Student: The target is a YdcH family protein from Pelagibius: MPQGVSPRRKTYPGSGVASRFRALLLTHRSLEEKLETELKRPLPDTATLRRLKRRKLTIKDELEAIQRLLEAMRTAGEGRQVVHAI

The starting minibinder is: SEAEEELAKSFKIIFKLAILALIEFLEEQGSPESRRLIREIRRVERRAKDSDFKENMKRLYRVVKKHGNPGALIIAEAGQERMERVERRAQ

The predicted pose of the binder on its target:
Amino acid sequence: MPQGVSPRRKTYPGSGVASRFRALLLTHRSLEEKLETELKRPLPDTATLRRLKRRKLTIKDELEAIQRLLEAMRTAGEGRQVVHAI
Amino acid sequence: SEAEEELAKSFKIIFKLAILALIEFLEEQGSPESRRLIREIRRVERRAKDSDFKENMKRLYRVVKKHGNPGALIIAEAGQERMERVERRAQ
Repeated sequence: MPQGVSPRRKTYPGSGVASRFRALLLTHRSLEEKLETELKRPLPDTATLRRLKRRKLTIKDELEAIQRLLEAMRTAGEGRQVVHAI
Repeated sequence: SEAEEELAKSFKIIFKLAILALIEFLEEQGSPESRRLIREIRRVERRAKDSDFKENMKRLYRVVKKHGNPGALIIAEAGQERMERVERRAQ
């Protein structure tokens, strides 16, 4: 921890939003593997496929929102720096 | 319907992510003004209705806009934009 960093501050990587993003990427990958495995079975379960595809879509929405919010946070931080320089 | 339930789930997720991002950004700023805005954001979260996250997001946006924090506004606008895009996808 650098001198002057408050206990409330988190260092990169591992911020709350960034940590959520990494966790969801792993979950999304796991769902893709489960979907592929089910599709290769001799008698794929239609209910299982529907459930997995639905979960994958919801996680994709969350991943896209996190990516946009991380970008917004970077832009917000850059605006703070630019204002100081001007 | 199932489609309406999935849309509501996505709206709830986006609303909570926007709050997480806003609070994280404002905590890093650390000013008394930023701490006041955090308190107002948490009030919006506490009062959020479980069945109308589109309206909850509008309330969040209005609170952020009223406080005049440029960085927080960028983040709130991103959250609102994502919610609108998911809604447009779902028709």

Tutor: The structures and binding effects that follow, however plausible, are computed rather than measured.

Student: Is the design with binder Ala21 to Leu and Phe25 to Val a stronger binder than the parent?

Tutor: No, it is predicted to be far weaker. In the parent's first helix, Ala21 rests against target Met73 and Phe25 against target Ala76. The edited binder finds no reliable placement. Leucine may crowd a tight spot, or valine may fall short of the ring's reach.

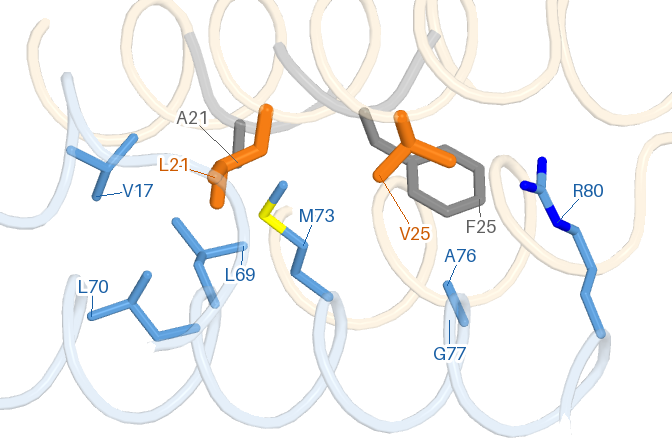
Ala21 to Leu and Phe25 to Val near target Met73 and Ala76, with old side chains gray, new ones orange and target residues blue. These views use one predicted model apiece and draw its polar contacts as dashes; the text goes by what most predictions agree on, which may be fewer bonds.

Student: Might Gly71 to Tyr with Ile75 to Met be expected to bind more poorly?

Tutor: Yes, much more poorly, with no convincing modelled complex. In the fourth helix, Gly71 grazes target Ala76, while Ile75 nestles against target Ala72, Met73 and Ala76. A ring replacing glycine could force these surfaces apart, though methionine may also fit badly.

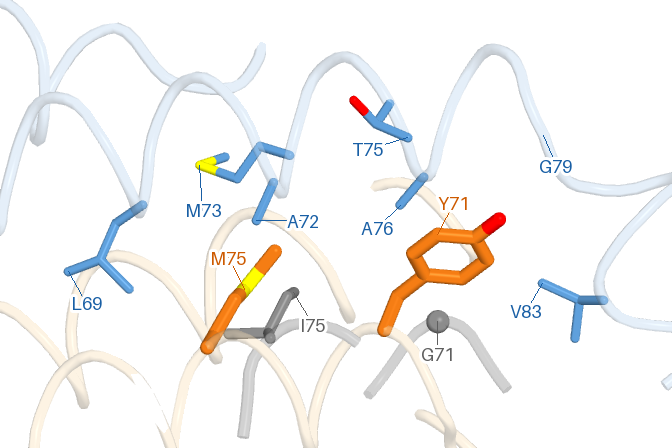
Gly71 to Tyr and Ile75 to Met near target Ala72, Met73 and Ala76.

Student: With Glu2 to Val and Ala78 to Ser, does the binder hold on as well as before?

Tutor: No, it is predicted to hold less well. Valine cannot keep Glu2's salt bridge to target Arg54. Ser78 trades alanine's packing on target Arg68 for a hydrogen bond to its backbone, and binder Arg82 stops packing against target Glu64. The new bond apparently doesn't compensate.

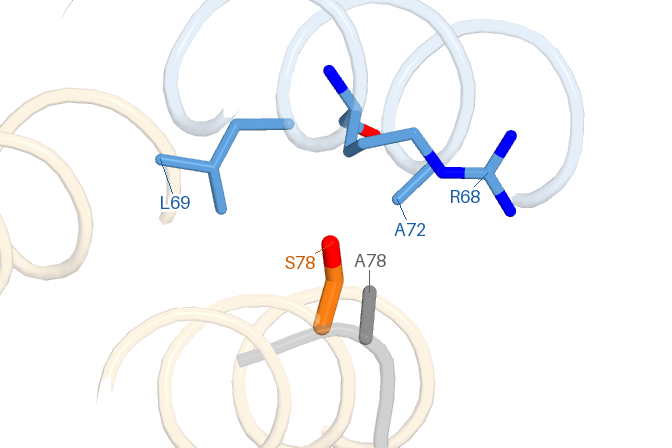
Ala78 to Ser beside target Arg68, Leu69 and Ala72.

Student: Consider Glu6 to Gly with Arg82 to Ile. Does that raise, lower or preserve binding?

Tutor: It roughly preserves predicted binding, so the parent stays. Position 6 lets go of target Arg54. Ile82 gives up the salt bridge to target Glu64 but lies against target Ala65, Arg68 and Leu69. Binder Arg89 now pairs with Glu64, which may help offset the loss.

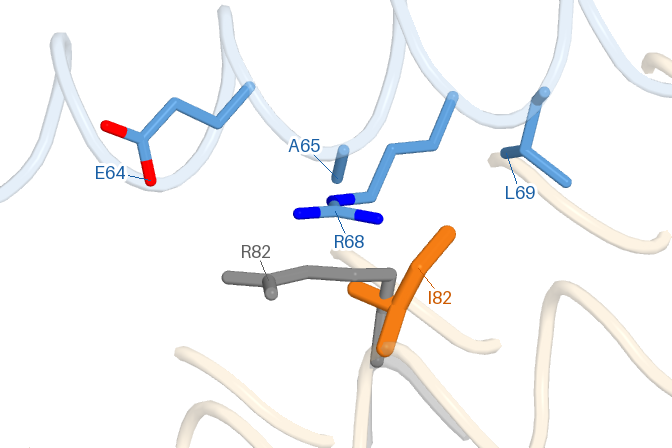
Arg82 to Ile among target Glu64, Ala65, Arg68 and Leu69.

Student: Does Phe25 to Val with Arg89 to Asn make a stronger binder?

Tutor: No, a far weaker one is predicted. Val25 touches target Met73 instead of Ala76, and binder Ile75 loses Ala76 too. The shorter, neutral Asn89 drops the salt bridge to target Asp61. Both ends of the interface suffer, so neither edit takes sole blame.

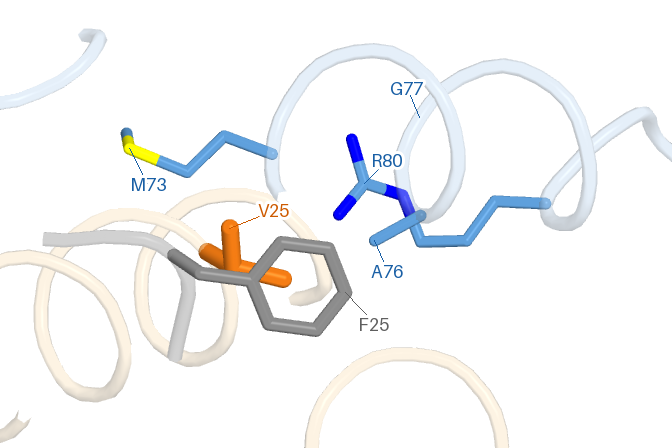
Phe25 to Val near target Met73 and Ala76.

Student: Might Ile13 to Met with Glu28 to Ala be expected to weaken binding?

Tutor: No, binding should be similar, and the parent is kept. Flexible Met13 retains isoleucine's contact with target Glu62 and also reaches Asp61. Position 28 merely brushes the target either way, at Arg80 before and Pro13 after.

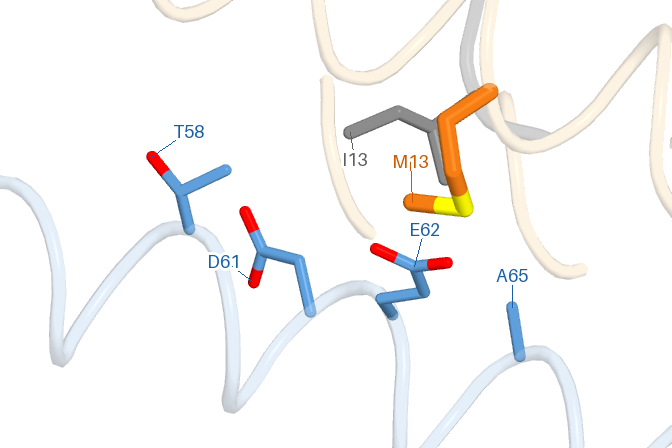
Ile13 to Met beside target Asp61 and Glu62.

Student: Does the binder hold on as well with Glu28 to Gln and Arg82 to Tyr?

Tutor: No, its predicted hold is weaker. Gln28 now meets target Pro13 and hydrogen-bonds to the backbone of target Thr11. Tyr82 keeps arginine's packing and hydrogen-bonds to target Glu64 and the Asp61 backbone. The salt bridge goes, but isoleucine lost that too, so the contacts don't readily explain the decline.

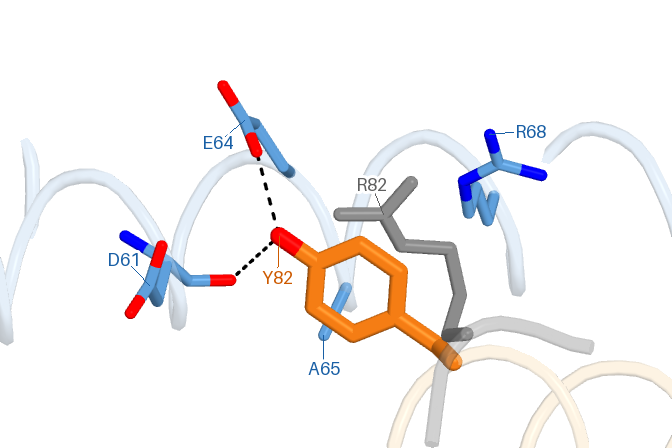
Arg82 to Tyr among target Asp61, Glu64, Ala65 and Arg68.

Student: Consider Ile13 to Glu with Gly71 to Val. Which way does binding move?

Tutor: Sharply down in the prediction, which settles on no dependable arrangement. Glu13 would bring negative charge where isoleucine lies against target Glu62, inviting repulsion. Valine also adds bulk where glycine skims target Ala76. Either could be responsible.

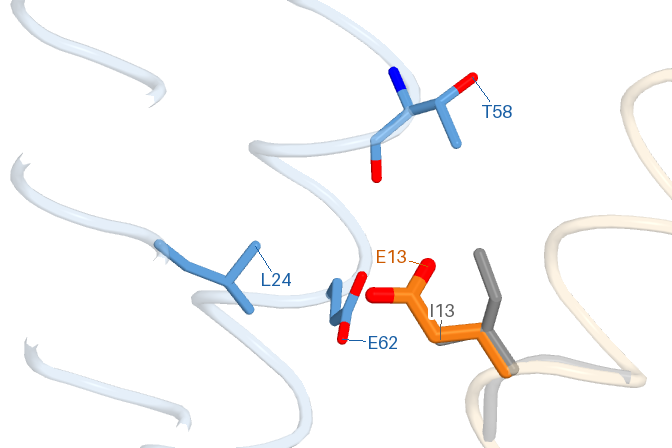
Ile13 to Glu, laid onto the parent's pose, near target Leu24, Thr58 and Glu62.

Student: Is the design with Leu20 to Ile and Glu81 to Ala stronger than the parent?

Tutor: No, it is modelled as weaker. Leu20 covers target Gly16 and Val17, whereas isoleucine, branching closer to the backbone, keeps only Val17. Ala81 gives up the salt bridge to target Arg68, and binder Glu2 loses its pairing with target Arg54.

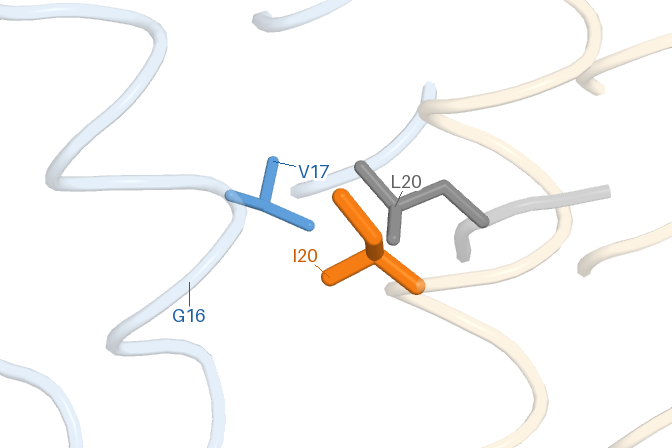
Leu20 to Ile beside target Gly16 and Val17.

Student: Might Ser10 to Ile with Arg89 to Phe be expected to bind more poorly?

Tutor: Yes, far poorer binding is expected. Ser10 has no lasting contact, and isoleucine only grazes target Asp61. Phe89 loses the salt bridge to that aspartate, while binder Arg82 stops packing on target Glu64 and Arg68. Hydrophobic groups probably suit this acidic spot poorly.

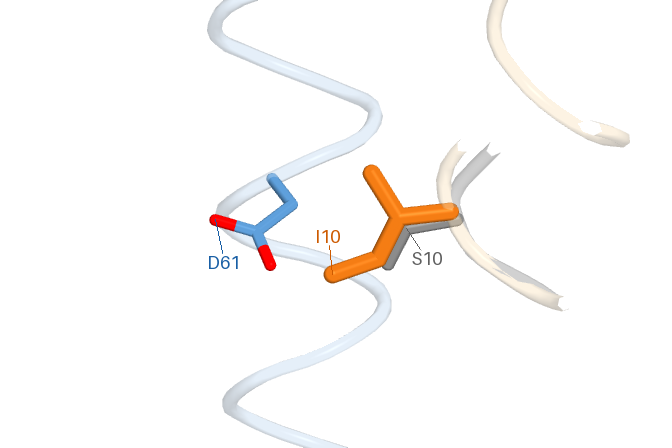
Ser10 to Ile near target Asp61.

Student: With Ala18 to Arg and Leu20 to Ile, does the binder still hold on as well?

Tutor: No, the predicted hold is much weaker, and its placement uncertain. Ala18 just reaches target Leu69, so a long, charged arginine may lack room beside that hydrophobic residue. Ile20 has already appeared in a weaker design and may contribute.

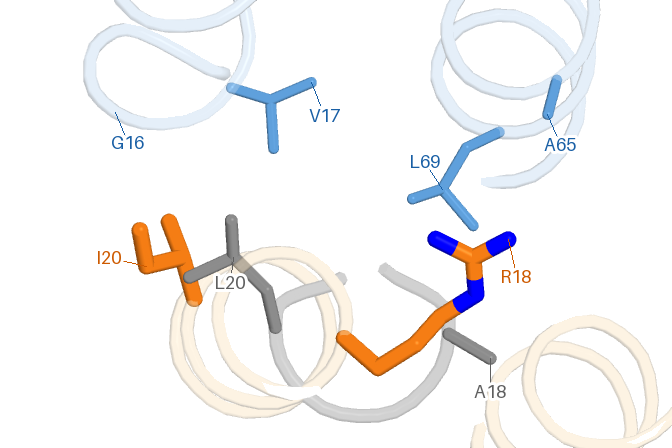
Ala18 to Arg and Leu20 to Ile near target Gly16, Val17, Ala65 and Leu69.

Student: Consider Glu2 to Gln with Ala78 to Leu. Is binding raised, lowered or preserved?

Tutor: Greatly lowered, by prediction, with no trustworthy complex. Glutamine removes the charge that pairs with target Arg54. Ala78 already sits against target Arg68, so leucine may be too large for the gap.

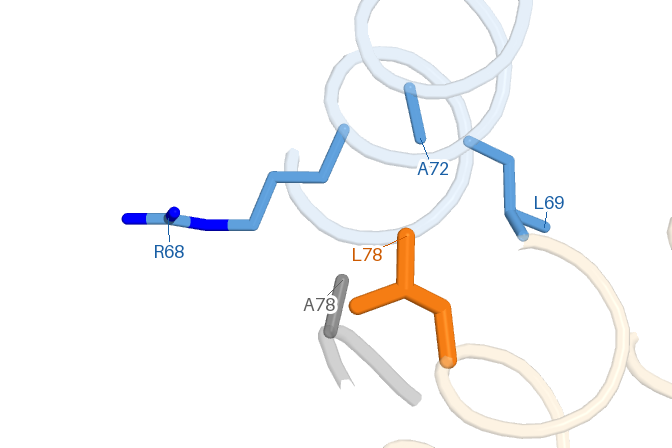
Ala78 to Leu beside target Arg68, Leu69 and Ala72.

Student: Does Ile13 to Met with Glu81 to Ala give a stronger binder?

Tutor: Yes, it is predicted to be stronger, and both edits pass into the new parent. Met13 extends from target Glu62 onto Ala65, a plausible nonpolar gain. The salt bridges from binder positions 81 and 2 to target Arg68 and Arg54 vanish, as does binder Arg82's packing on Arg68, so these seem dispensable here. Neither edit gave an improvement with its earlier partner, so the credit stays with the pair.

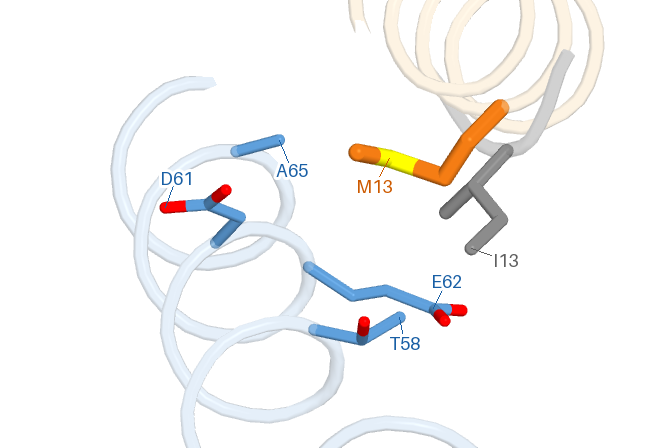
Ile13 to Met near target Asp61, Glu62 and Ala65.

Student: Might Leu17 to Ala with Gly71 to Leu be expected to bind more poorly?

Tutor: Yes, much more poorly, and no credible binding geometry emerges. Leu17 packs against target Ile66, and alanine probably leaves a hollow there. Leu71 again puts bulk beside target Ala76. Every replacement of Gly71 has accompanied a large drop, though always alongside another edit.

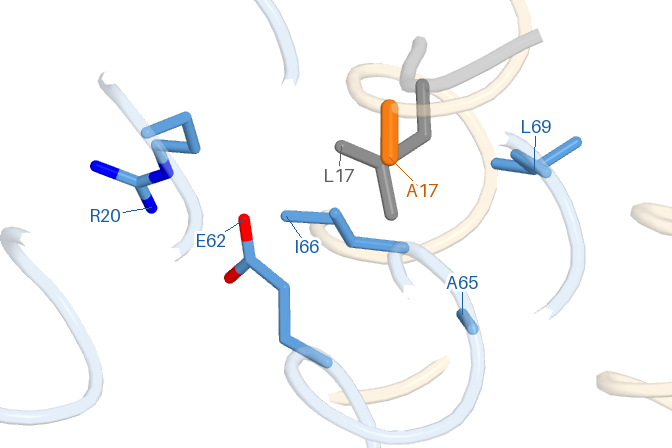
Leu17 to Ala near target Arg20, Ile66 and Leu69.

Student: Does the binder hold on as well with Glu6 to Gln and Arg82 to Val?

Tutor: No, less well in the model. Position 6 loses a faint touch on target Arg54. Val82 meets target Ala65 and Arg68 but surrenders Glu64, which binder Arg85 picks up. Binder Met13 also slips off Ala65, perhaps undoing the earlier gain.

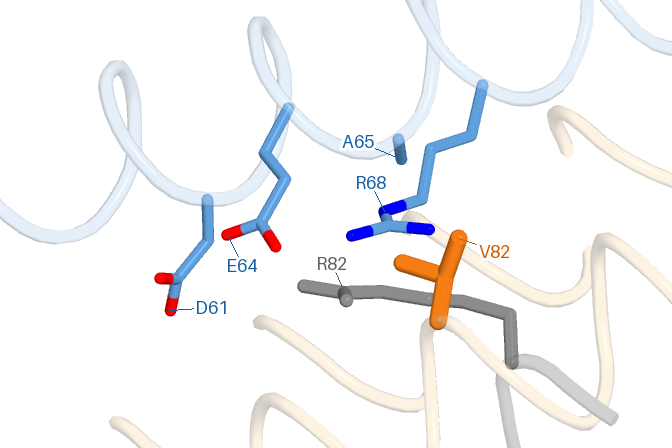
Arg82 to Val among target Glu64, Ala65 and Arg68.

Student: Consider Ala21 to Ile with Phe25 to Ile. What happens to binding?

Tutor: Predicted binding falls steeply, leaving no well-defined complex. As with leucine and valine earlier, the side chain facing target Met73 grows while the ring on target Ala76 disappears. This surface seems to prefer the original small and large pairing.

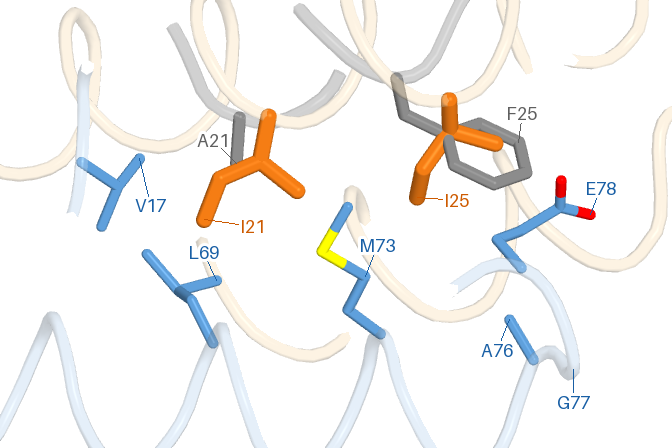
Ala21 to Ile and Phe25 to Ile near target Met73 and Ala76.

Student: Is the design with Lys9 to Ser and Ile74 to Tyr a stronger binder?

Tutor: No, it is predicted to be weaker. Neither residue at position 9 engages the target steadily. Ile74 lies across target Ala72, Thr75 and Ala76, and tyrosine loses Ala76. A flat ring may fit these small residues less snugly.

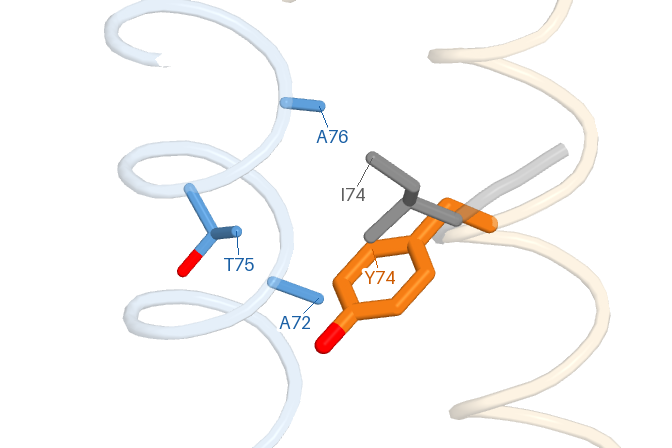
Ile74 to Tyr beside target Ala72, Thr75 and Ala76.

Student: Might Ala21 to Arg with Arg82 to Phe be expected to weaken binding?

Tutor: Yes, severely, and the model cannot place the binder with confidence. Arg21 would push charge and bulk against target Met73, while Phe82 cannot form the salt bridge to target Glu64. Other uncharged residues at 82 came with milder outcomes, which casts suspicion on position 21.

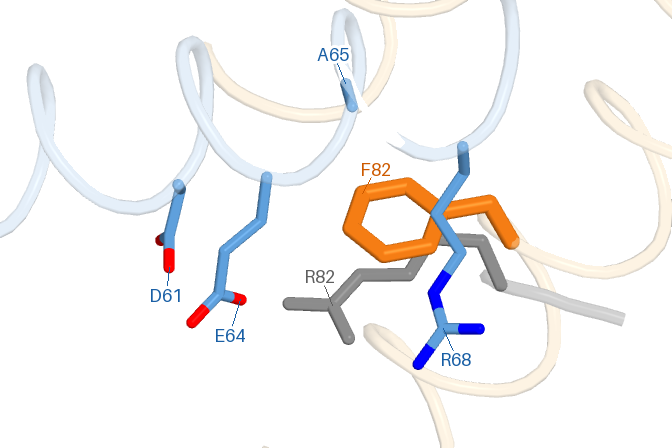
Arg82 to Phe among target Asp61, Glu64, Ala65 and Arg68.

Student: With Leu20 to Met and Lys66 to Ala, does the binder still hold on as well?

Tutor: Yes, and it is predicted to hold even better, so both edits are kept. Met20 lies against target Val17 just as leucine does, and position 66, in the third helix, has no steady target contact before or after. Methionine may settle more comfortably, but the contacts don't explain the gain.

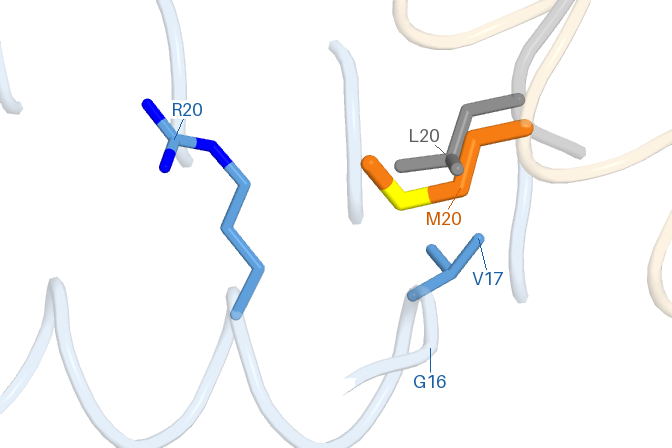
Leu20 to Met near target Gly16, Val17 and Arg20.

Student: Which design is best overall?

Tutor: This last one, carrying Ile13 to Met, Leu20 to Met, Lys66 to Ala and Glu81 to Ala. It has a confidently modelled interface and is predicted to bind far better than the start.

Its sequence is: SEAEEELAKSFKMIFKLAIMALIEFLEEQGSPESRRLIREIRRVERRAKDSDFKENMKRLYRVVKAHGNPGALIIAEAGQARMERVERRAQ

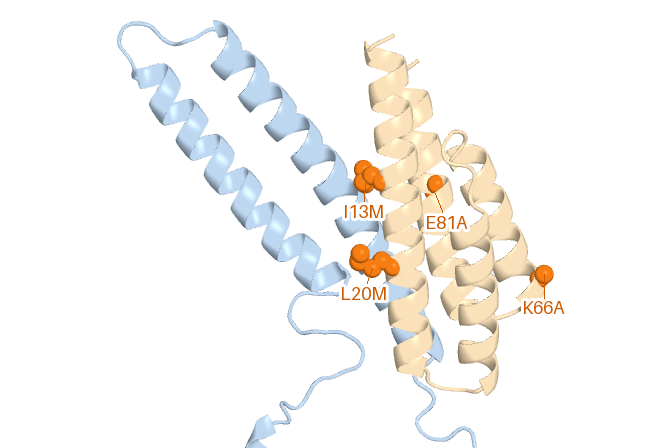
The final complex, with the target pale blue, the binder pale orange and side chains that differ from the start as orange spheres.

Student: What does this target want from a binder?

Tutor: The predictions favor close nonpolar packing from the first and fourth helices. That means binder Leu17 on target Ile66, Ala21 on Met73, Phe25 on Ala76, and Ile74 and Ile75 around Ala72 and Ala76. Flexible methionines suit binder position 13, against target Asp61, Glu62 and Ala65, and position 20, against target Val17, whose backbone hydrogen-bonds to binder Glu24.

At target Asp61 and Glu64 they favor positive and polar partners. Binder Arg82 and Arg89 bridge to both, and Ser10 hydrogen-bonds to Asp61, although Arg82 appears more replaceable than Arg89. Binder Glu2 pairs with target Arg54 again in the final design, but seems optional.

They disfavor enlarging binder positions 18, 21, 71 and 78, shrinking 17 or 25, and placing an acid at 13, isoleucine at 20 or tyrosine at 74. Since the edits all come in pairs, each single-position preference remains an inference.